The target is a DNA-binding helix-turn-helix protein from Peptacetobacter hiranonis, possibly just one domain of it.

Target sequence: MEVQILKNEKLKRLRLRNGFTQESLANKANMKPSTYVKKENGITKFTVEEAFIISQILGCRIEDIFLNTKQPNGYKKEGN

Starting nanobody, numbered sequentially like the target: QVQLVESGGGLVQAGGSLRLSCAASGSTSSPVLMGWYRQAPGKQRDFLAVIFERGSTFYADSVKGRFTISRDNAKNTAYLQMNSLKVEDTAVYYCAAILSLRDLRPYWGQGTQVTVSS

Structure prediction before any mutation:
Amino acid sequence: MEVQILKNEKLKRLRLRNGFTQESLANKANMKPSTYVKKENGITKFTVEEAFIISQILGCRIEDIFLNTKQPNGYKKEGN
Amino acid sequence: QVQLVESGGGLVQAGGSLRLSCAASGSTSSPVLMGWYRQAPGKQRDFLAVIFERGSTFYADSVKGRFTISRDNAKNTAYLQMNSLKVEDTAVYYCAAILSLRDLRPYWGQGTQVTVSS
């Protein structure tokens, strides 16, 4: 149900590149501006519906901005 | 193995209507979302409409009011009703689906040609 922004700065940069304020993007995505602001800032998570709509408005793939549904402790990315 | 099969494309005069279908075969559950895109020669693939499993929809501004997306969850099929067609709507139309929340990578159909003549 929920996805997480991998990098808040990427979503913000793409929003600005496309000429949107937080309010105008929220309105276009049928979200309350206050809800969008909290989610862009990482305070709450996007639903997959919200994430998909935002990705289409911004002209990018959902997987380029948002992570898959988080897995708890059983999955770990170790060292490079 | 899941396949998306589009149908309903063809040649239509400007001002006319066309209904596209996209059946998701090989899946035992309803896709989280199904959507329609199009690509004209030399252009990027454009998003048109999406319908979610619970029936909510979202449209690109360019087609809002002229195109209607719907779905039949019992058949795992999405439809795109296209009205008031313009020559600018000429493109290959693609169906896409996201099958589950665990994999946000979309599946794509092979595309169906829609040609609008004046």

All structures and outcomes here are computer predictions, not measurements, and real binding may differ.

## Trial 1: Positions 54 and 58

Problem: In the binder's CDR2 loop, Arg54 forms a salt bridge with target Glu49, and Phe58 rests against target Ile53 and Ile57. What happens with p.Arg54Gly and p.Phe58Tyr?

Solution: The variant ranks about level, so the starting sequence remains the working design. The salt bridge goes, Tyr58 meets target Ile53 and Gln56, and binder Tyr37 loses its hydrogen bond to Gln56. New CDR3 contacts with target Glu63 and Phe66 may offset the losses.

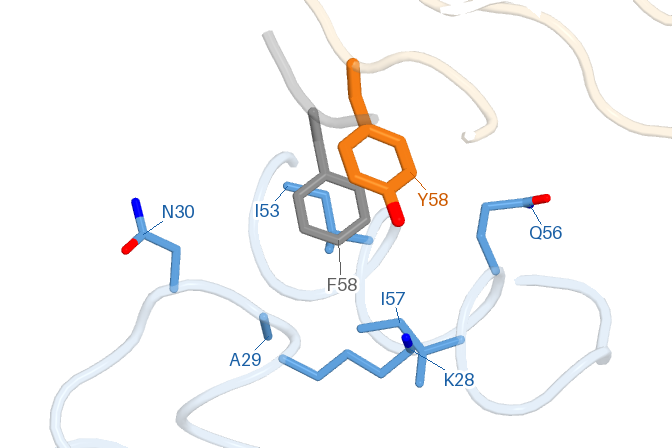
The p.Phe58Tyr site with target Lys28, Ile53, Gln56 and Ile57, showing the old side chain in gray, the new in orange and target residues in blue. Here and below, any dashes link polar atoms that lie close in one sampled model; some don't hold up in repeat predictions, and the text doesn't count them.

## Trial 2: Position 33

Problem: Binder Leu33, in CDR1, lies against target Phe52. Does shortening it with p.Leu33Val matter?

Solution: The modelled interface holds steady, and the mutation is not kept. Valine still reaches target Phe52, although binder Phe47 no longer does. A smaller hydrophobic side chain seems adequate here.

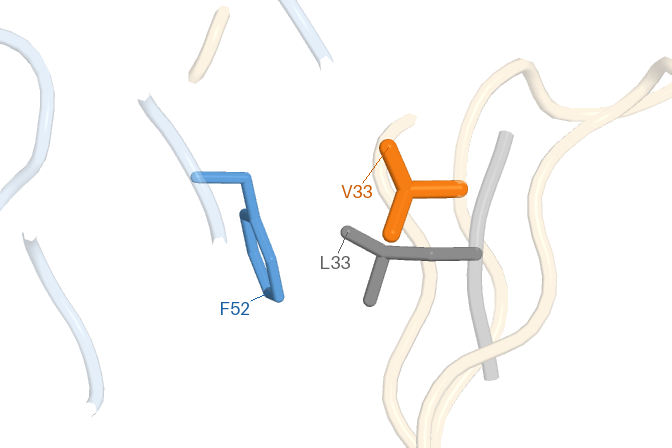
The p.Leu33Val site beside target Phe52.

## Trial 3: Position 53

Problem: Binder Glu53, in CDR2, has no lasting contact with the target. What does p.Glu53Tyr do?

Solution: The variant ranks better and becomes the working design. Tyr53 makes no lasting contact either, so the contacts leave the gain unexplained.

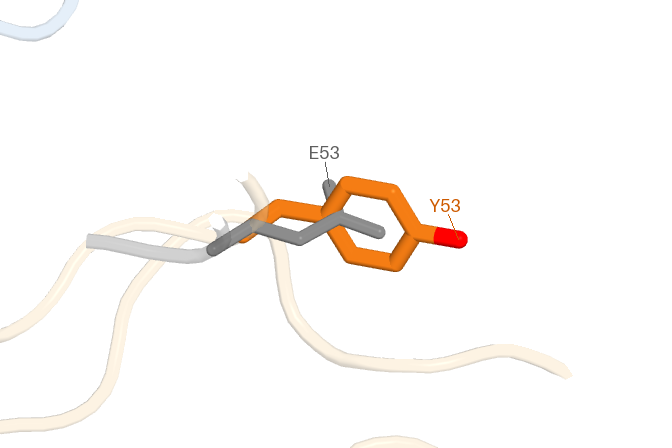
The p.Glu53Tyr site, with no target residue near enough to draw.

## Trial 4: Positions 52 and 101

Problem: The binder's own Phe52, in CDR2, touches target Glu49, Phe52 and Ile53, while Leu101 in CDR3 touches target Met1 and Val48. How do p.Phe52Leu and p.Leu101Asn fare?

Solution: The pair ranks far worse and is dropped, with no reliable placement for the binder. Removing an aromatic ring and putting a polar amide beside hydrophobic partners could each be responsible.

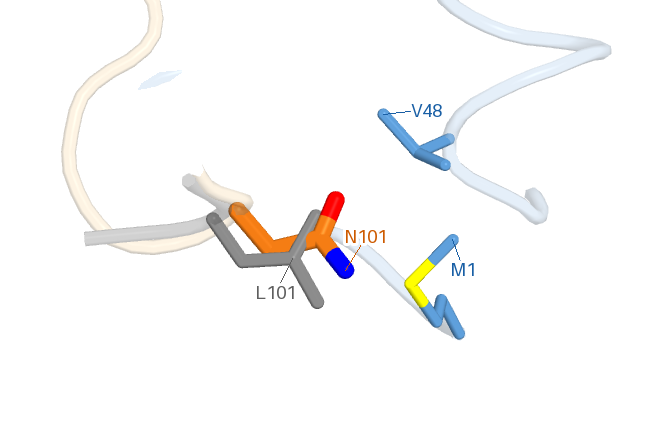
The p.Leu101Asn site overlaid on the earlier pose, near target Met1 and Val48.

## Trial 5: Positions 52 and 98

Problem: Binder Phe52 and CDR3 residue Ile98 both lean on target Phe52. What follows from p.Phe52Trp with p.Ile98Thr?

Solution: The modelled interface deteriorates sharply, leaving the docking uncertain, and neither mutation stays. Tryptophan may be too bulky, or threonine too small and polar to cover the target's ring.

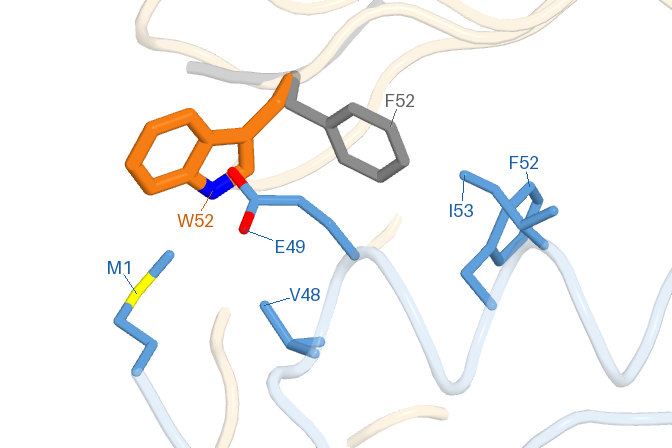
The p.Phe52Trp site overlaid on the earlier pose, among target Val48, Glu49, Phe52 and Ile53.

## Trial 6: Positions 56 and 106

Problem: Binder Ser56 in CDR2 grazes target Glu49, and Pro106 in CDR3 grazes target Glu63. What is the effect of p.Ser56Met and p.Pro106Lys?

Solution: This variant is inferior by the score and is set aside. Met56 settles against target Glu49, while Lys106 makes only glancing contacts. The binder shifts, losing Tyr37's hydrogen bond to target Gln56 and contacts with target Ile53 and Ile57, which probably outweighs the gains.

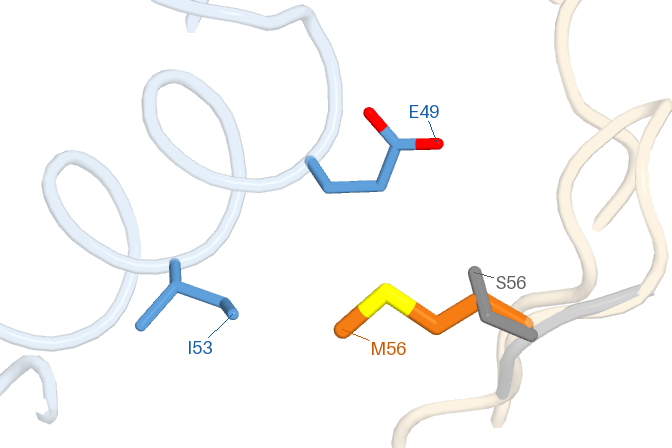
The p.Ser56Met site near target Glu49 and Ile53, with the old binder overlaid on the new pose.

## Trial 7: Positions 50 and 58

Problem: In CDR2, binder Val50 contacts target Phe52, and Phe58 covers target Ile53 and Ile57. How do the hydrophobic swaps p.Val50Leu and p.Phe58Val compare with the working design?

Solution: They rank much worse and are discarded, as the model cannot settle on a binding position. Shape may matter as much as hydrophobicity: leucine could crowd the target's ring, and valine could fall short of the isoleucines.

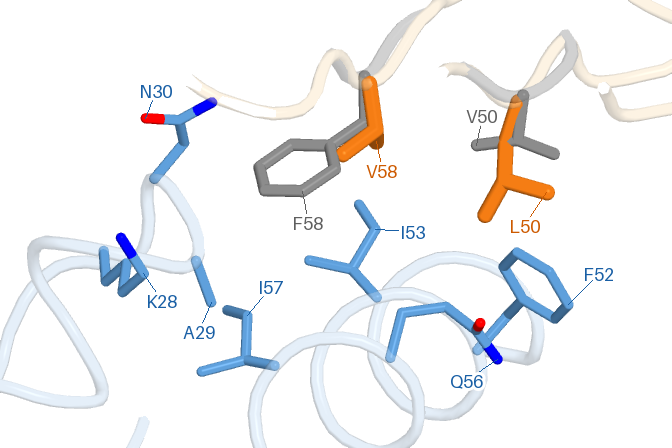
The p.Val50Leu and p.Phe58Val sites overlaid on the earlier pose, with target Phe52, Ile53, Gln56 and Ile57.

## Trial 8: Positions 54 and 56

Problem: Binder Arg54 pairs with target Glu49, which Ser56 only brushes. What comes of p.Arg54Tyr and p.Ser56Tyr?

Solution: The result is far inferior by the score, has no dependable docking and is not retained. Trial 1 gave up the same salt bridge without a net penalty, so crowding by the added rings seems a likelier cause than charge loss alone.

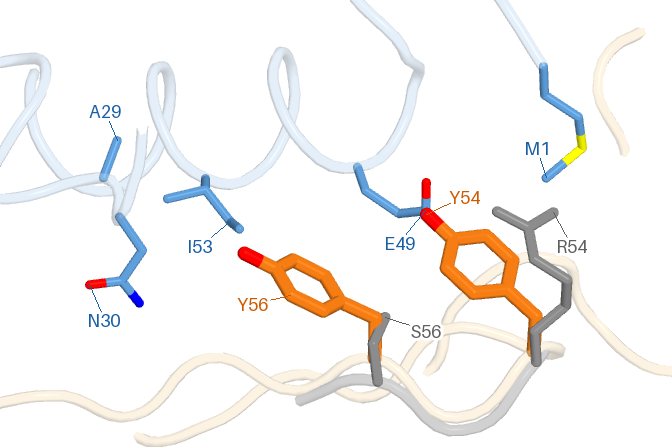
The p.Arg54Tyr and p.Ser56Tyr sites overlaid on the earlier pose, near target Asn30, Glu49 and Ile53.

## Trial 9: Positions 33 and 104

Problem: Binder Leu33 meets target Phe52, and Leu104 in CDR3 sits against target Ile62 and Leu67. How does the design respond to p.Leu33Ala and p.Leu104Trp?

Solution: Its modelled interface deteriorates severely and the binder's placement becomes doubtful, so the working design stands. Alanine may leave a gap, while tryptophan may overfill the space that leucine occupies.

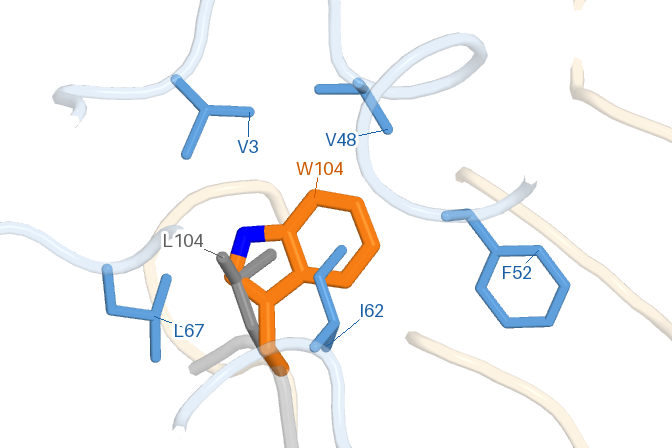
The p.Leu104Trp site among target Val48, Phe52, Ile62 and Leu67.

## Trial 10: Positions 33 and 58

Problem: Binder Leu33 touches target Phe52, and Phe58 touches target Ile53 and Ile57. What happens when p.Leu33Ile accompanies p.Phe58Tyr?

Solution: The modelled interface improves, and both mutations join the working design. These hydrophobic contacts persist, and Tyr58 adds a hydrogen bond to the backbone of target Lys28. That bond, absent in trial 1, plausibly helps, but neither mutation is tested alone.

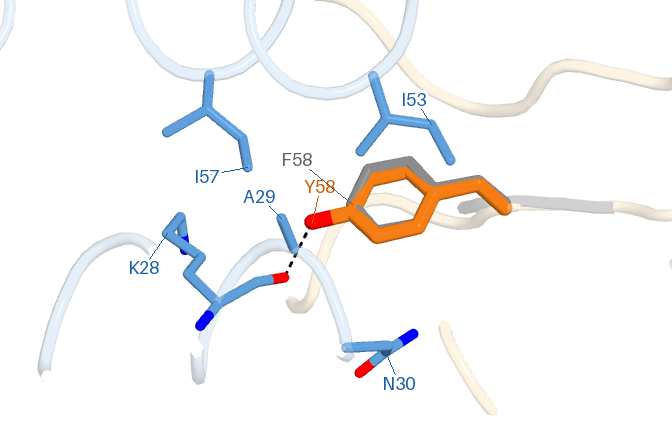
The p.Phe58Tyr site with target Lys28, Ala29, Asn30, Ile53 and Ile57.

## Trial 11: Positions 32 and 56

Problem: In the current working design, binder Val32 in CDR1 has no stable target contact, and Ser56 hydrogen-bonds to target Glu49. What do p.Val32Ile and p.Ser56Arg bring?

Solution: The pair is superior by the score and is carried forward. Ile32 reaches target Met1, while Arg56 lies along Glu49 and forms a salt bridge with it. Extra hydrophobic reach and complementary charge may both contribute.

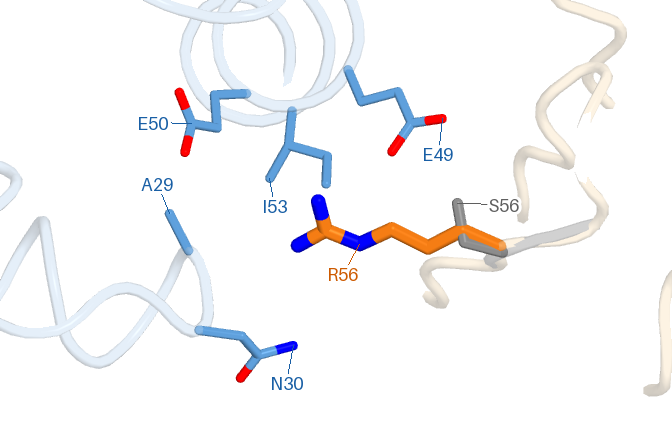
The p.Ser56Arg site near target Asn30, Glu49, Glu50 and Ile53, with the old binder overlaid on the new pose.

## Trial 12: Positions 101 and 102

Problem: In CDR3, binder Leu101 contacts target Met1 and Val48, and Arg102 skims target Lys70. Do p.Leu101Val and p.Arg102Phe change the ranking?

Solution: It hardly moves, and the working design stays. Val101 keeps leucine's partners, and Phe102 remains peripheral. Binder Ile32 loses target Met1 while Tyr58 gains side contact with target Lys28, changes that may cancel out.

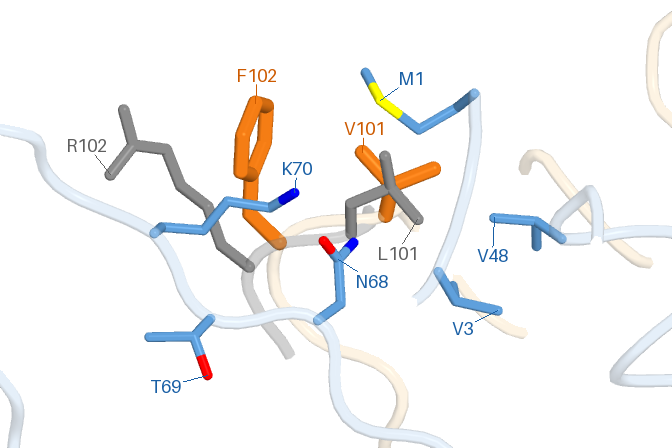
The p.Leu101Val and p.Arg102Phe sites near target Met1, Val48 and Lys70.

## Trial 13: Positions 33 and 106

Problem: Binder Ile33 rests against target Phe52, and Pro106 lightly touches target Glu63. Where do p.Ile33Glu and p.Pro106Thr lead?

Solution: They rank far worse and are left behind. Glu33 still meets target Phe52, but Thr106 has no stable partner and binder Tyr58 loses target Ile57. A negative charge against an aromatic ring is probably costly, though losing proline's rigidity could also unsettle CDR3.

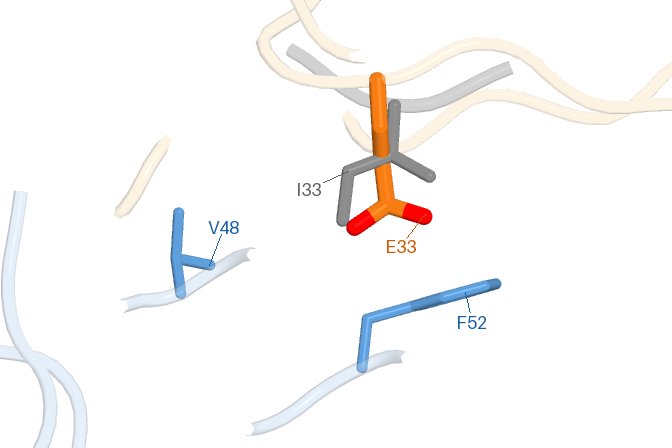
The p.Ile33Glu site beside target Val48 and Phe52.

## Trial 14: Positions 52 and 58

Problem: Binder Phe52 spans target Glu49, Phe52 and Ile53, while Tyr58 covers target Ile53 and Ile57 and bonds to the Lys28 backbone. What results from p.Phe52Lys and p.Tyr58Asp?

Solution: The modelled interface deteriorates drastically, no convincing arrangement emerges, and the pair is rejected. Although target Glu49 and Lys28 offer opposite charges nearby, these likely cannot replace the rings' hydrophobic coverage.

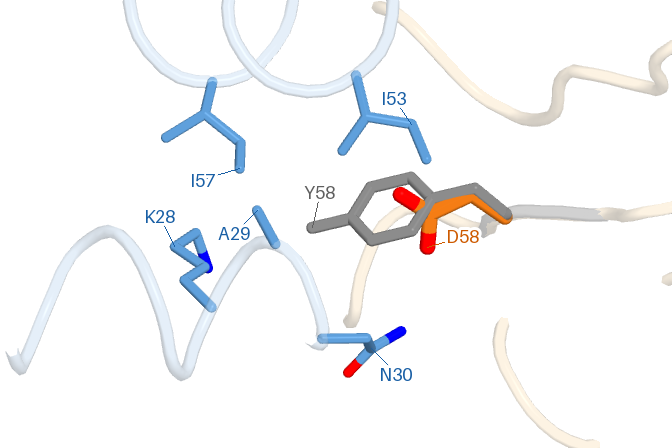
The p.Tyr58Asp site overlaid on the earlier pose, with target Lys28, Ile53 and Ile57.

## Trial 15: Position 52

Problem: Binder Phe52 sits against target Glu49, Phe52 and Ile53. What does p.Phe52Asn do on its own?

Solution: It ranks far worse, with no trustworthy docking, so phenylalanine stays. Here the loss traces to a single position. Variants carrying leucine, tryptophan or lysine there fare similarly, suggesting a need for phenylalanine's size and shape, although each includes another mutation.

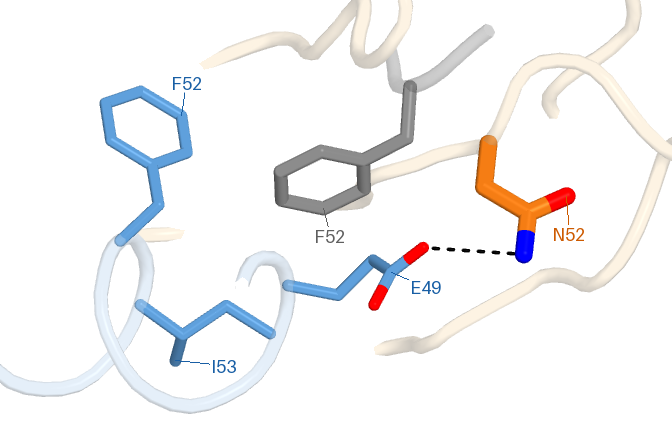
The p.Phe52Asn site with target Glu49, Phe52 and Ile53.

## Trial 16: Positions 56 and 104

Problem: Binder Arg56 forms a salt bridge with target Glu49, and Leu104 contacts target Ile62. How do p.Arg56Ser and p.Leu104Ala perform?

Solution: Much inferior by the score, the variant cannot be placed reliably and is not adopted. Earlier working designs dock with Ser56, which casts suspicion on the shortened side chain at 104, though the lost salt bridge may add to the damage.

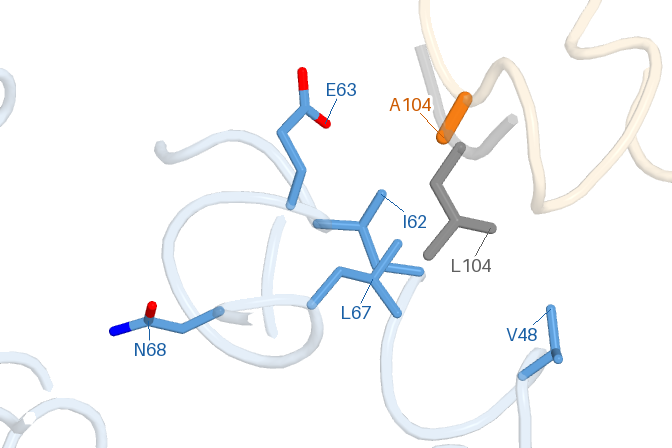
The p.Leu104Ala site among target Val48, Ile62, Glu63 and Leu67.

## Trial 17: Positions 50 and 104

Problem: Binder Val50 touches target Phe52, and Leu104 touches target Ile62. What happens with the size-preserving mutations p.Val50Thr and p.Leu104Ile?

Solution: The modelled interface deteriorates greatly, and both are dropped. Thr50 still meets target Phe52, Ile104 trades target Ile62 for Glu63 and Leu67, and binder Arg56 no longer lies as closely along target Glu49. A hydroxyl in a hydrophobic spot, altered branching at 104, or both may be responsible.

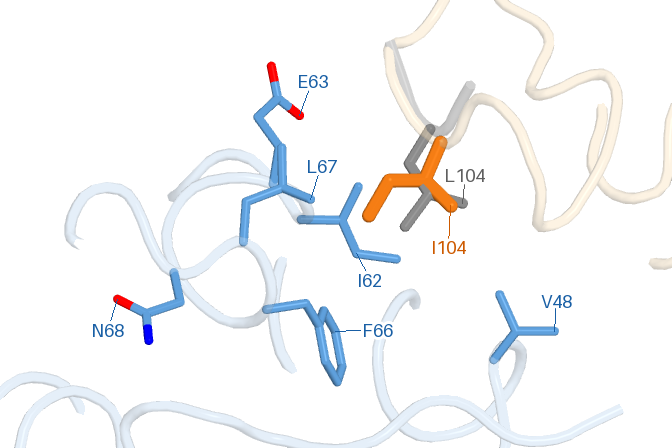
The p.Leu104Ile site near target Ile62, Glu63, Phe66 and Leu67.

## The resulting design

The best design overall comes from trial 11 and carries p.Val32Ile, p.Leu33Ile, p.Glu53Tyr, p.Ser56Arg and p.Phe58Tyr. It ranks far better than the start, and its interface is predicted with confidence.

Final sequence: QVQLVESGGGLVQAGGSLRLSCAASGSTSSPIIMGWYRQAPGKQRDFLAVIFYRGRTYYADSVKGRFTISRDNAKNTAYLQMNSLKVEDTAVYYCAAILSLRDLRPYWGQGTQVTVSS

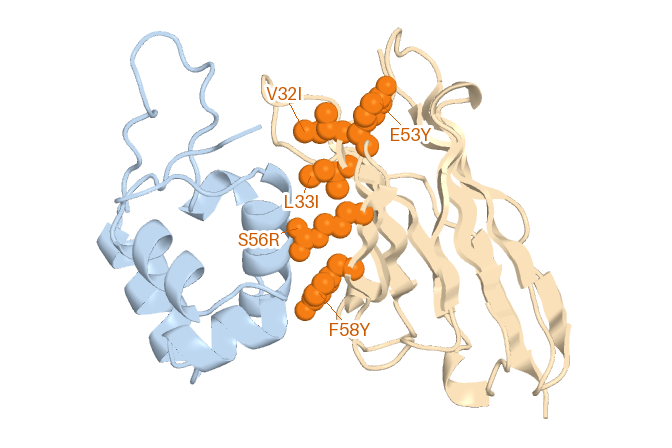
The final complex, with the target in pale blue, the binder in pale orange and side chains that differ from the start as orange spheres.

## What the predictions favor

The predictions favor closely fitted hydrophobic side chains around target Phe52, supplied by binder Ile33, Val50, Phe52 and Ile98. Binder Phe52 has the clearest support, while position 33 accepts leucine, valine or isoleucine. An aromatic ring at 58 covers target Ile53 and Ile57, and tyrosine can also bond to the target's Lys28 backbone. Medium-sized aliphatic residues at 32 and 101 suit target Met1, with 101 also meeting Val48, and leucine at 104 suits target Ile62.

Polar contacts complete the modelled interface: binder Arg56 pairs with target Glu49, and the untested framework residues Tyr37 and Asp61 engage target Gln56 and Lys28, respectively. Tyrosine is preferred over glutamate at binder position 53, for reasons the contacts do not reveal.

The predictions argue against polar or charged side chains at the hydrophobic positions, tyrosines at both 54 and 56, and reshaping 50, 52 or 104. Most of these warnings come from paired mutations, so the blame on any single one remains an inference.